The target is a nucleotidyltransferase domain-containing protein from Chloroflexota.

Target sequence: MSRTVTMSDASRVAYWQQRQVEVKKRNQGLAKQARQDARQIAAFLAKHYGVQKVVLFGSLATGPFTADSDIDLAVAGLPVADFFQAYGELMALSDFIIDLKPLEKVDPHFYQRVMTQGEVIYEAIHSG

Starting nanobody, numbered sequentially rather than by an antibody scheme: EVQLVESGGGLVQAGGSLRLSCVASGITVSDSIIAWYRQPPGNERDWVATINTVETYYADSVKGRFTVSRDNAKNTLYLQMNSLEPEDTATYYCWDFYDNIWGQGTLVTVSS

Folding the sequences together gives this model.
């Protein structure tokens, strides 16, 4: 078994390393765009539907985010009657696939995971 | 594995009717929340109608013209489309809310 690194092997290692840097940079750019889209979606939901909270979860929140990743959002305060209309409208705000979950309709284990691992990107200020 | 398969699309004259089918496997339609969406050529996907375990909801643009129903024995949803207009031209998709699964779509073309 040879452990000798040749000029060809060193060139392949350097190429692979450069490719990994380029992939990471591309994925970081995708994640930045996806986060911008998520904030735009949250602002849209807040303005047009008066939602109470939007939570970012999944790979965009905890990594890694890639070209095949969804924007995973959970929303509180979006009535069922409005949900499907809102979902159709917000799809126009991003080229990424969006997975929108109403927090009131998820099972308790999913709810707990979202609230512990997710990032709140919008929360309404209640006055009372 | 959840699968949804739409069918029943085609060419129809304005004022006509068409019935679309969404055949489900891997889920039970009577226990599911399933929505119809449509994507006009070159445009965004728009919500059409939703059926859950209790009731149905419709987009304002289709109220009174479209009706969603289901046949639980065939595990199938239907979209009955009446009084069709050229603006109804689109690829129609059914969507499973819980699993975020789309069908492959069926094309409806409404000619003037």

All structures and outcomes here are computed predictions, untested by experiment.

## Round 1

Q: In the binder, Thr50 (CDR2) rests on target Phe84, and Phe97 (CDR3) on target Phe83, Phe84 and Pro102. How would you describe the impact of Thr50Ile with Phe97Ile on binding?

A: Negative, most likely, and no reliable pose emerges. Branched isoleucine may fit these aromatic neighbours poorly, though either edit could be responsible.

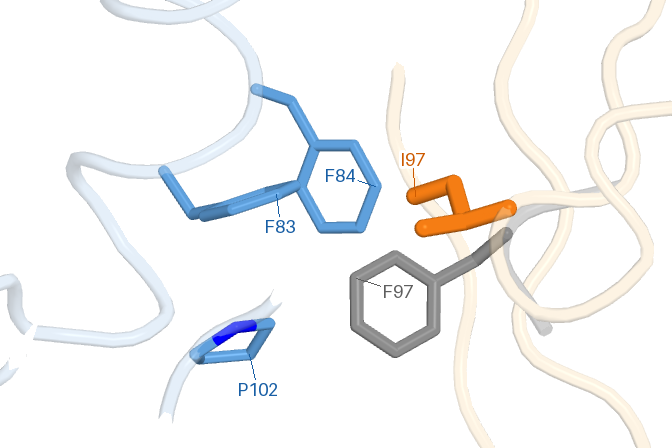
Phe97Ile overlaid on the earlier pose near target Phe83, Phe84 and Pro102, with the old side chain gray, the new orange and target residues blue. These views use one predicted model apiece and draw its polar contacts as dashes; the text goes by what most predictions agree on, which may be fewer bonds.

## Round 2

Q: Binder Asn100, in CDR3, hydrogen-bonds to target Tyr87. True or false: Asn100Asp strengthens binding.

A: False; predicted binding gets weaker, with no dependable pose. Aspartate cannot donate hydrogen bonds as asparagine does, and nearby target Asp70 and Asp99 may repel it.

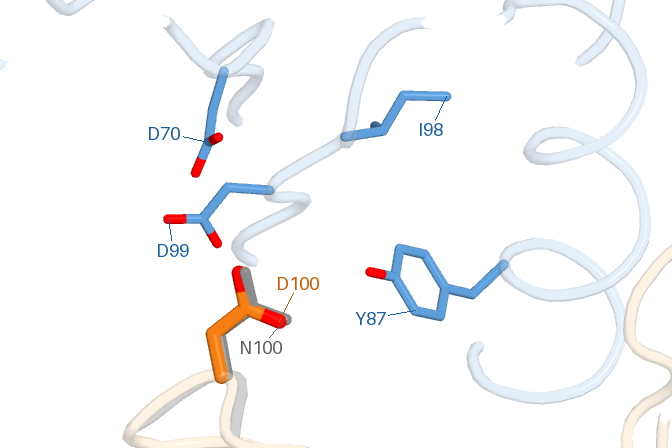
Asn100Asp overlaid on the earlier pose near target Asp70, Tyr87 and Asp99.

## Round 3

Q: Binder Thr56 (CDR2) has no stable contact, Phe97 meets target Phe83, Phe84 and Pro102, and the backbone of binder Tyr98 (CDR3) hydrogen-bonds to target Lys101. Are Thr56Val, Phe97Ile and Tyr98Glu together likely to make the binder stickier?

A: No, likely less sticky, and its placement is uncertain. Phe97Ile recurs from round 1, making it a suspect without isolating it.

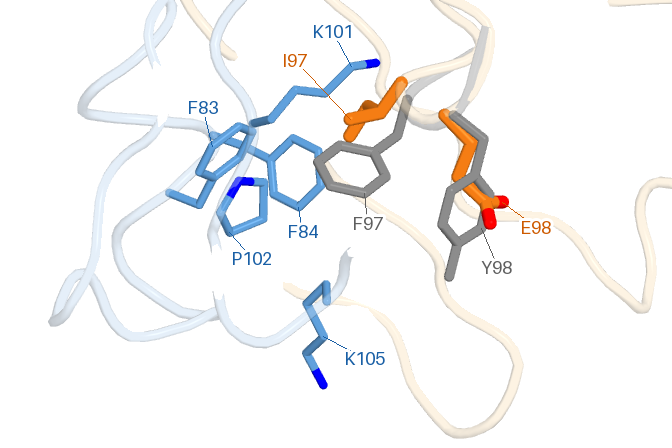
Phe97Ile and Tyr98Glu overlaid on the earlier pose near target Phe83, Phe84 and Lys101.

## Round 4

Q: Binder Thr53, in CDR2, makes no lasting target contact. How would you describe the impact of Thr53Asp?

A: Positive, most likely. Asp53 makes no lasting contact either, so the contacts do not explain the gain. This variant becomes the parent sequence.

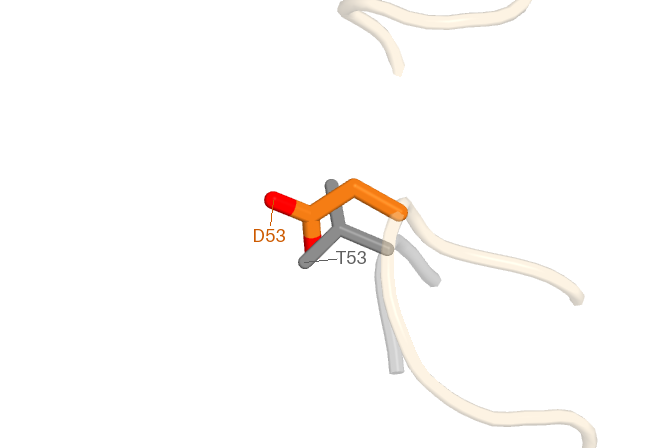
Thr53Asp, with no target residue close enough to draw.

## Round 5

Q: Binder Ala35 (CDR1) touches target Phe84, while Asn100 now hydrogen-bonds to target Tyr87 and the backbone of target Ile98. True or false: Ala35Trp with Asn100Phe strengthens binding.

A: False; predicted binding gets much weaker, and no clear pose forms. Tryptophan may crowd a space that suits alanine, and phenylalanine cannot make asparagine's side-chain hydrogen bonds.

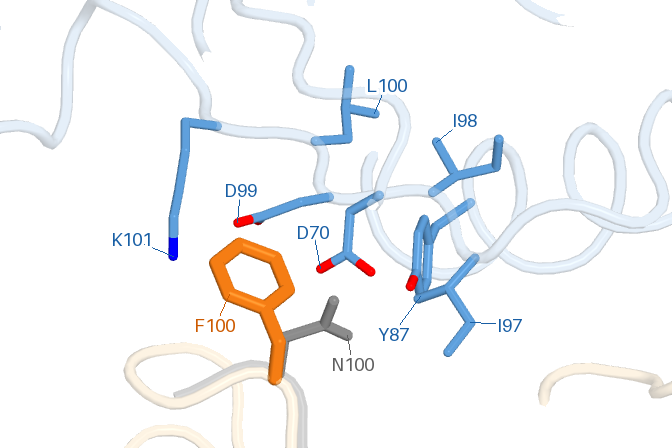
Asn100Phe overlaid on the earlier pose near target Tyr87, Ile98 and Asp99.

## Round 6

Q: Binder Tyr57 (CDR2) grazes target Val80, and Asn100 bonds to target Tyr87 and Ile98. Are Tyr57Lys and Asn100Lys together likely to make the binder stickier?

A: No, likely far less sticky, with no trustworthy pose. Both edits add a flexible, positive side chain, and this round cannot separate their effects.

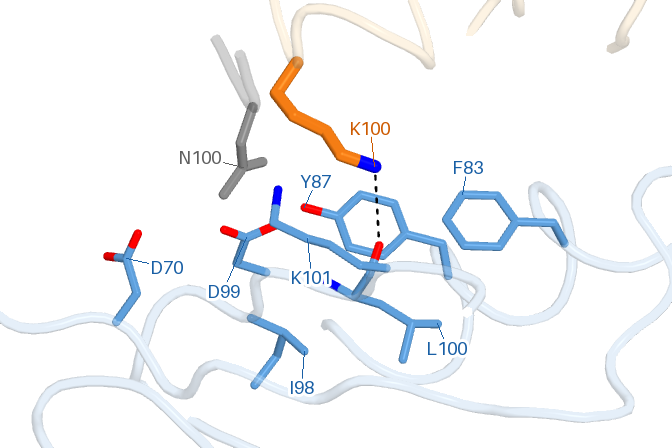
Asn100Lys near target Asp70, Tyr87 and Asp99.

## Round 7

Q: Binder Phe97 lies against target Phe83, Phe84 and Pro102. How would you describe the impact of Phe97Met?

A: Negligible, most likely, so the parent sequence stays. Met97 keeps all three partners and adds a backbone hydrogen bond to target Lys101, while binder Asn100 gains target Asp70 and Asp99. Flexible, hydrophobic methionine apparently substitutes for the ring, but extra contacts bring no clear benefit.

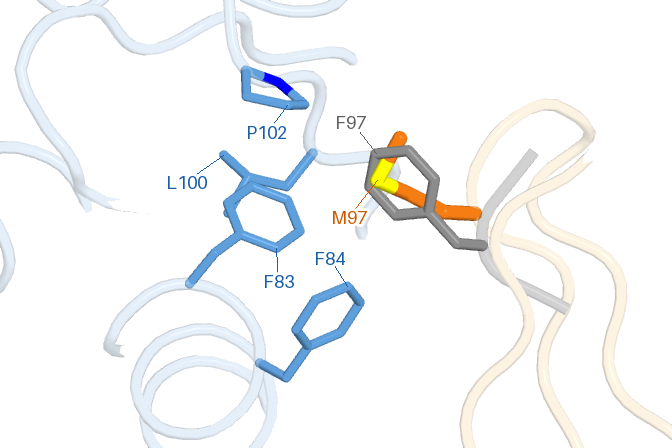
Phe97Met near target Phe83, Phe84 and Pro102.

## Round 8

Q: Binder Asn100 hydrogen-bonds to target Tyr87 and the Ile98 backbone. True or false: Asn100Ile strengthens binding.

A: False; predicted binding gets much weaker, leaving the pose unresolved. This lone edit suggests that the site needs a polar partner, which isoleucine's hydrocarbon side chain cannot supply.

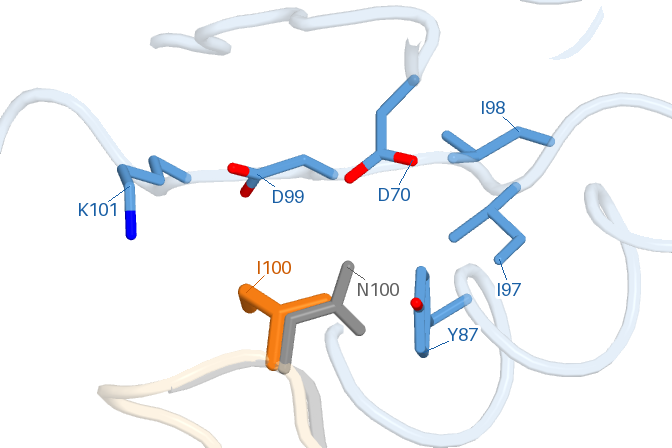
Asn100Ile near target Asp70, Tyr87 and Ile98.

## Round 9

Q: Binder Ile33 (CDR1) contacts target Phe84, Tyr98 bonds through its backbone to target Lys101, and Asn100 bonds to target Tyr87 and Ile98. Are Ile33Phe, Tyr98Gln and Asn100Trp together likely to make the binder stickier?

A: No, likely far less sticky, without a convincing pose. Bulky Trp100 may disrupt the polar site, though the other edits could contribute.

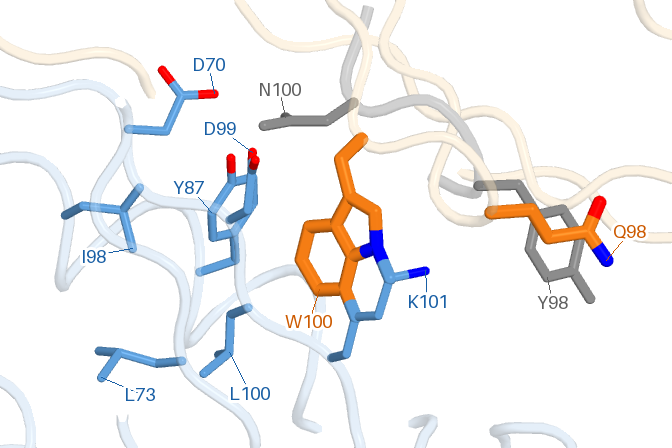
Asn100Trp and Tyr98Gln near target Tyr87, Asp99 and Lys101.

## Round 10

Q: Binder Asn52 (CDR2) has no consistent contact, and Asn100 bonds to target Tyr87 and Ile98. How would you describe the impact of Asn52Trp with Asn100Lys?

A: Positive, most likely, and both edits enter the parent sequence. Trp52 reaches target Val80, Phe84 and Lys105. Lys100 leans on target Tyr87 and forms a salt bridge with target Asp99, although it sits near the like charge of target Lys101. Added hydrophobic coverage and charge pairing could both help.

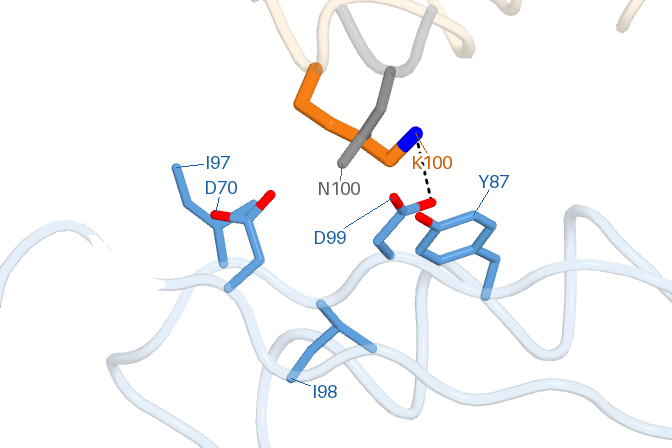
Asn100Lys near target Asp70, Tyr87 and Asp99.

## Round 11

Q: Binder Lys100 touches target Tyr87 and pairs with target Asp99. True or false: Lys100Phe strengthens binding.

A: False; predicted binding gets much weaker. Phe100 instead meets target Leu100, Lys101 and Pro102, and binder Tyr57 loses target Val80. The new packing apparently cannot compensate for the lost salt bridge.

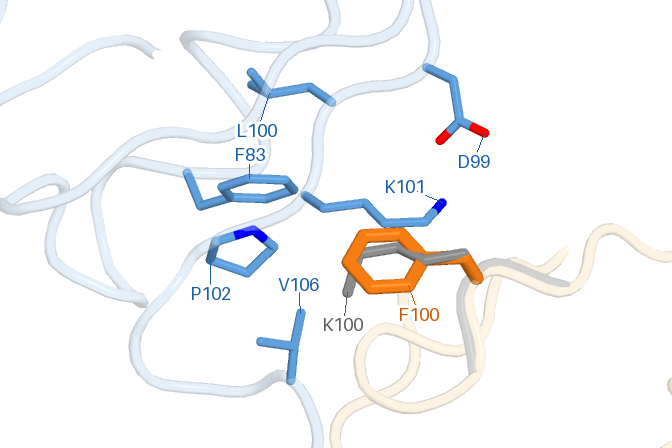
Lys100Phe near target Leu100, Lys101 and Pro102, with the old binder overlaid on the new pose.

## Round 12

Q: Binder Thr50 touches target Phe84, Trp52 covers target Val80, Phe84 and Lys105, and Lys100 pairs with target Asp99. Are Thr50Ile, Trp52Tyr and Lys100Leu together likely to make the binder stickier?

A: No, likely far less sticky, and no pose can be trusted. Leucine removes the charge and tyrosine offers a smaller ring, but the blame cannot be apportioned among the three edits.

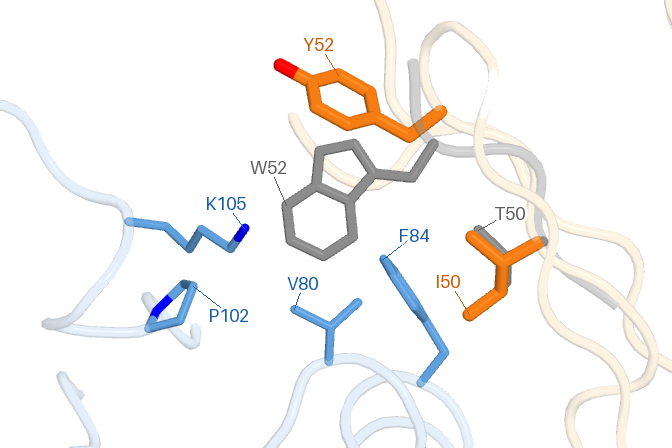
Trp52Tyr and Thr50Ile overlaid on the earlier pose near target Val80, Phe84 and Lys105.

## Round 13

Q: Binder Ser32 (CDR1) lacks a stable contact, Phe97 now touches target Phe83, Phe84 and Tyr87, and Lys100 pairs with target Asp99. How would you describe the impact of Ser32Ala, Phe97Met and Lys100Asn together?

A: Positive, most likely, and all three join the parent sequence. Ala32 has no stable contact either. Met97 meets target Phe83, Phe84 and Pro102, and its backbone bonds to target Lys101. Asn100 hydrogen-bonds to target Asp70, Tyr87 and the Ile98 backbone, and touches Asp99. This network may outweigh the salt bridge, though no edit can be credited alone.

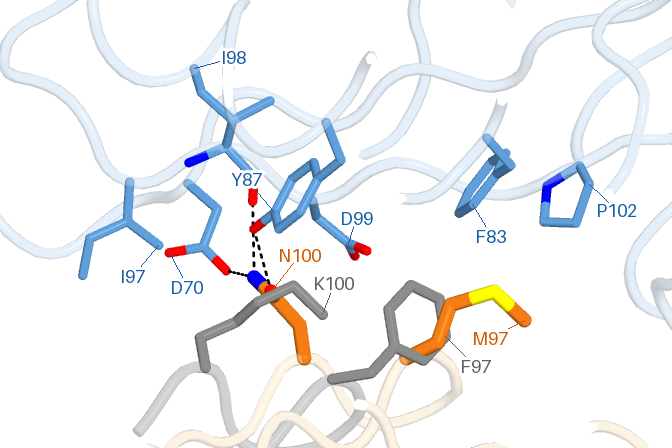
Phe97Met and Lys100Asn near target Asp70, Phe83, Tyr87 and Pro102.

## Round 14

Q: Binder Tyr57 now lies on target Val80 and Ala81. True or false: Tyr57Phe strengthens binding.

A: False; predicted binding is essentially unchanged, and the parent sequence keeps tyrosine. Phe57 retains both contacts, suggesting that the hydroxyl contributes little against these nonpolar residues.

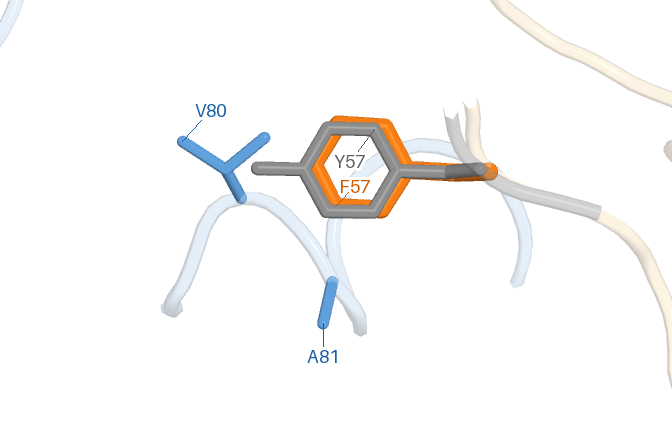
Tyr57Phe near target Val80 and Ala81.

## Round 15

Q: Binder Glu55 (CDR2) has no lasting contact, Met97 touches target Phe83, Phe84 and Pro102, and the Met97 and Tyr98 backbones both bond to target Lys101. Are Glu55Asn, Met97Phe and Tyr98Glu together likely to make the binder stickier?

A: No, likely far less sticky. Asn55 gains no contact, and Glu98 keeps its backbone bond without forming a salt bridge. Phe97 loses target Phe84 and Lys101, while binder Asn100 loses target Asp70. CDR3 may sit less snugly, but since phenylalanine matched methionine in round 7, the other edits may matter too.

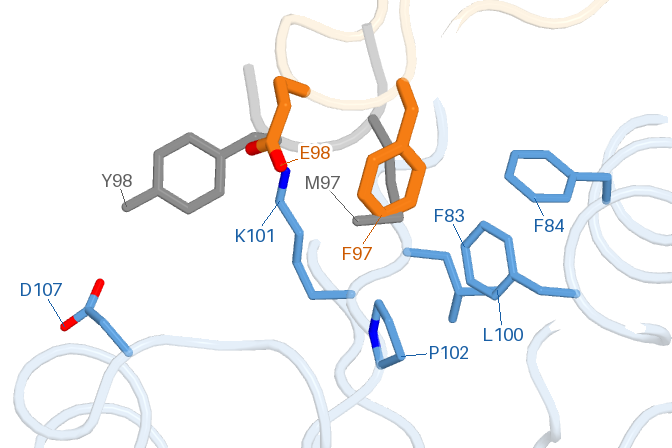
Met97Phe and Tyr98Glu near target Phe83, Lys101 and Pro102.

## Round 16

Q: Binder Thr50 meets target Phe84, Tyr57 meets target Val80 and Ala81, and Trp95 (CDR3) spans target Phe83, Phe84 and Tyr87. How would you describe the impact of Thr50Leu, Tyr57Asn and Trp95Tyr together?

A: Strongly negative, most likely, with no settled pose. Shrinking two aromatic side chains may uncover hydrophobic target surface, and leucine may crowd target Phe84.

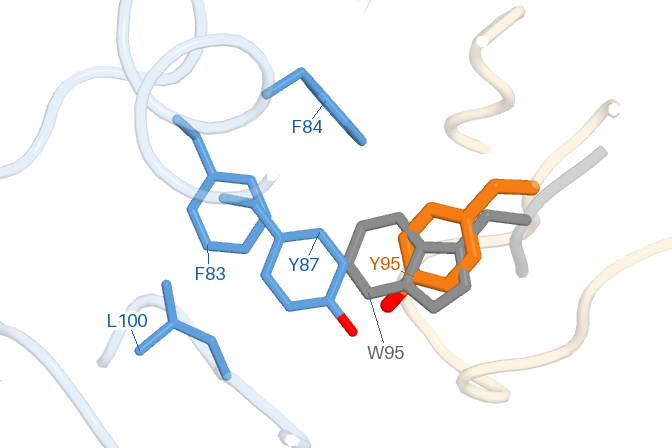
Trp95Tyr near target Phe83, Phe84 and Tyr87.

## Round 17

Q: Binder Tyr57 covers target Val80 and Ala81. True or false: Tyr57Lys strengthens binding.

A: False; predicted binding gets much weaker. Lys57 holds no stable contact, binder Trp52 loses target Phe84 and Lys105, and binder Met97 loses its bond to target Lys101. A ring here probably covers the nonpolar patch and steadies neighbouring contacts. This edit may also account for round 6.

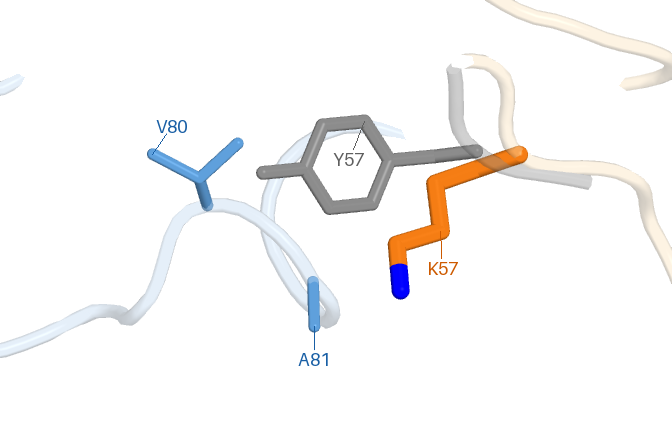
Tyr57Lys near target Val80 and Ala81.

## Round 18

Q: Binder Trp52 touches target Val80, Phe84, Pro102 and Lys105, Met97 touches target Phe83, Phe84 and Pro102, and Asn100 bonds to target Asp70, Tyr87 and Ile98. Are Trp52Asp, Met97Val and Asn100Arg together likely to make the binder stickier?

A: No, likely far less sticky, with no credible pose. Aspartate and valine offer less hydrophobic surface, and arginine may be too large for asparagine's network. Any of these could contribute.

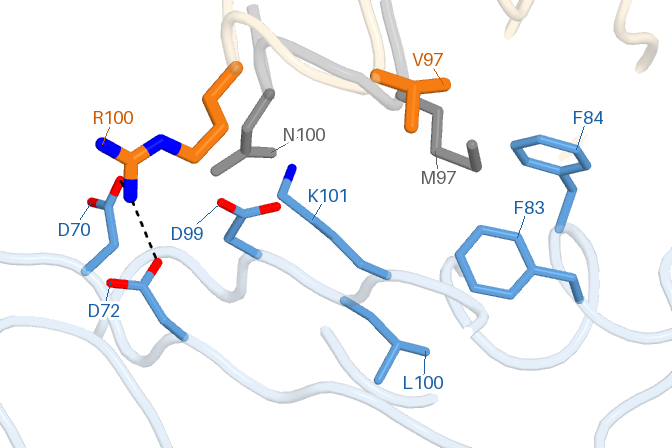
Asn100Arg and Met97Val near target Asp70, Phe83, Phe84 and Asp99.

## The best design

The round 13 design is the best overall, carrying Ser32Ala, Asn52Trp, Thr53Asp and Phe97Met. It is predicted to bind far better than the start, with a confidently modelled interface.

Final sequence: EVQLVESGGGLVQAGGSLRLSCVASGITVSDAIIAWYRQPPGNERDWVATIWDVETYYADSVKGRFTVSRDNAKNTLYLQMNSLEPEDTATYYCWDMYDNIWGQGTLVTVSS

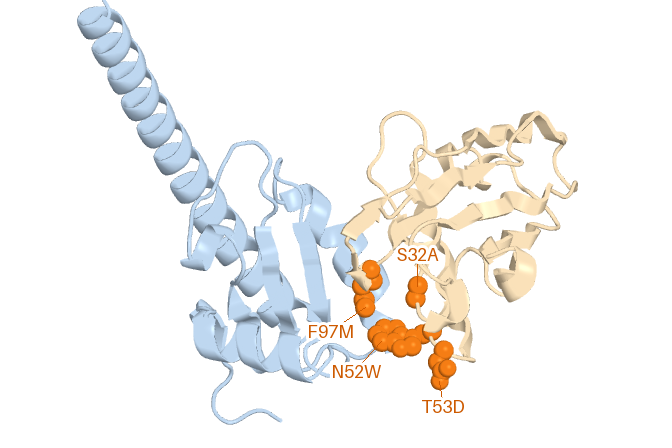
The final complex, with the target pale blue, the binder pale orange and side chains that differ from the start as orange spheres.

## What this target wants

The predictions favor hydrophobic coverage of the target helix bearing Val80, Phe83, Phe84, Tyr87 and Met91. Target Phe84 is central, surrounded by binder Ile33, Ala35, Tyr37, Trp47, Thr50, Trp52, Trp95 and Met97. Binder framework residues Tyr37 and Trp102 also cover target Tyr87 and Met91.

On the binder, they favor tryptophan at 52, an aromatic ring at 57, and methionine or phenylalanine at 97. Binder positions 97 and 98 hold target Lys101 through their backbones. Position 100 appears to need a hydrogen-bond donor suited to target Asp70, Tyr87, Ile98 and Asp99. Asparagine serves in the best design, and lysine is accepted alongside Trp52. Asp53 is also favored, for reasons the contacts do not reveal.

The clearest things to avoid are lysine at binder position 57 and acidic or hydrophobic side chains at 100. Larger residues at 33, 35 and 50, branched ones at 97, smaller ones at 52 and 95, and replacements of Tyr98 are also suspect, though they were tried only in combinations.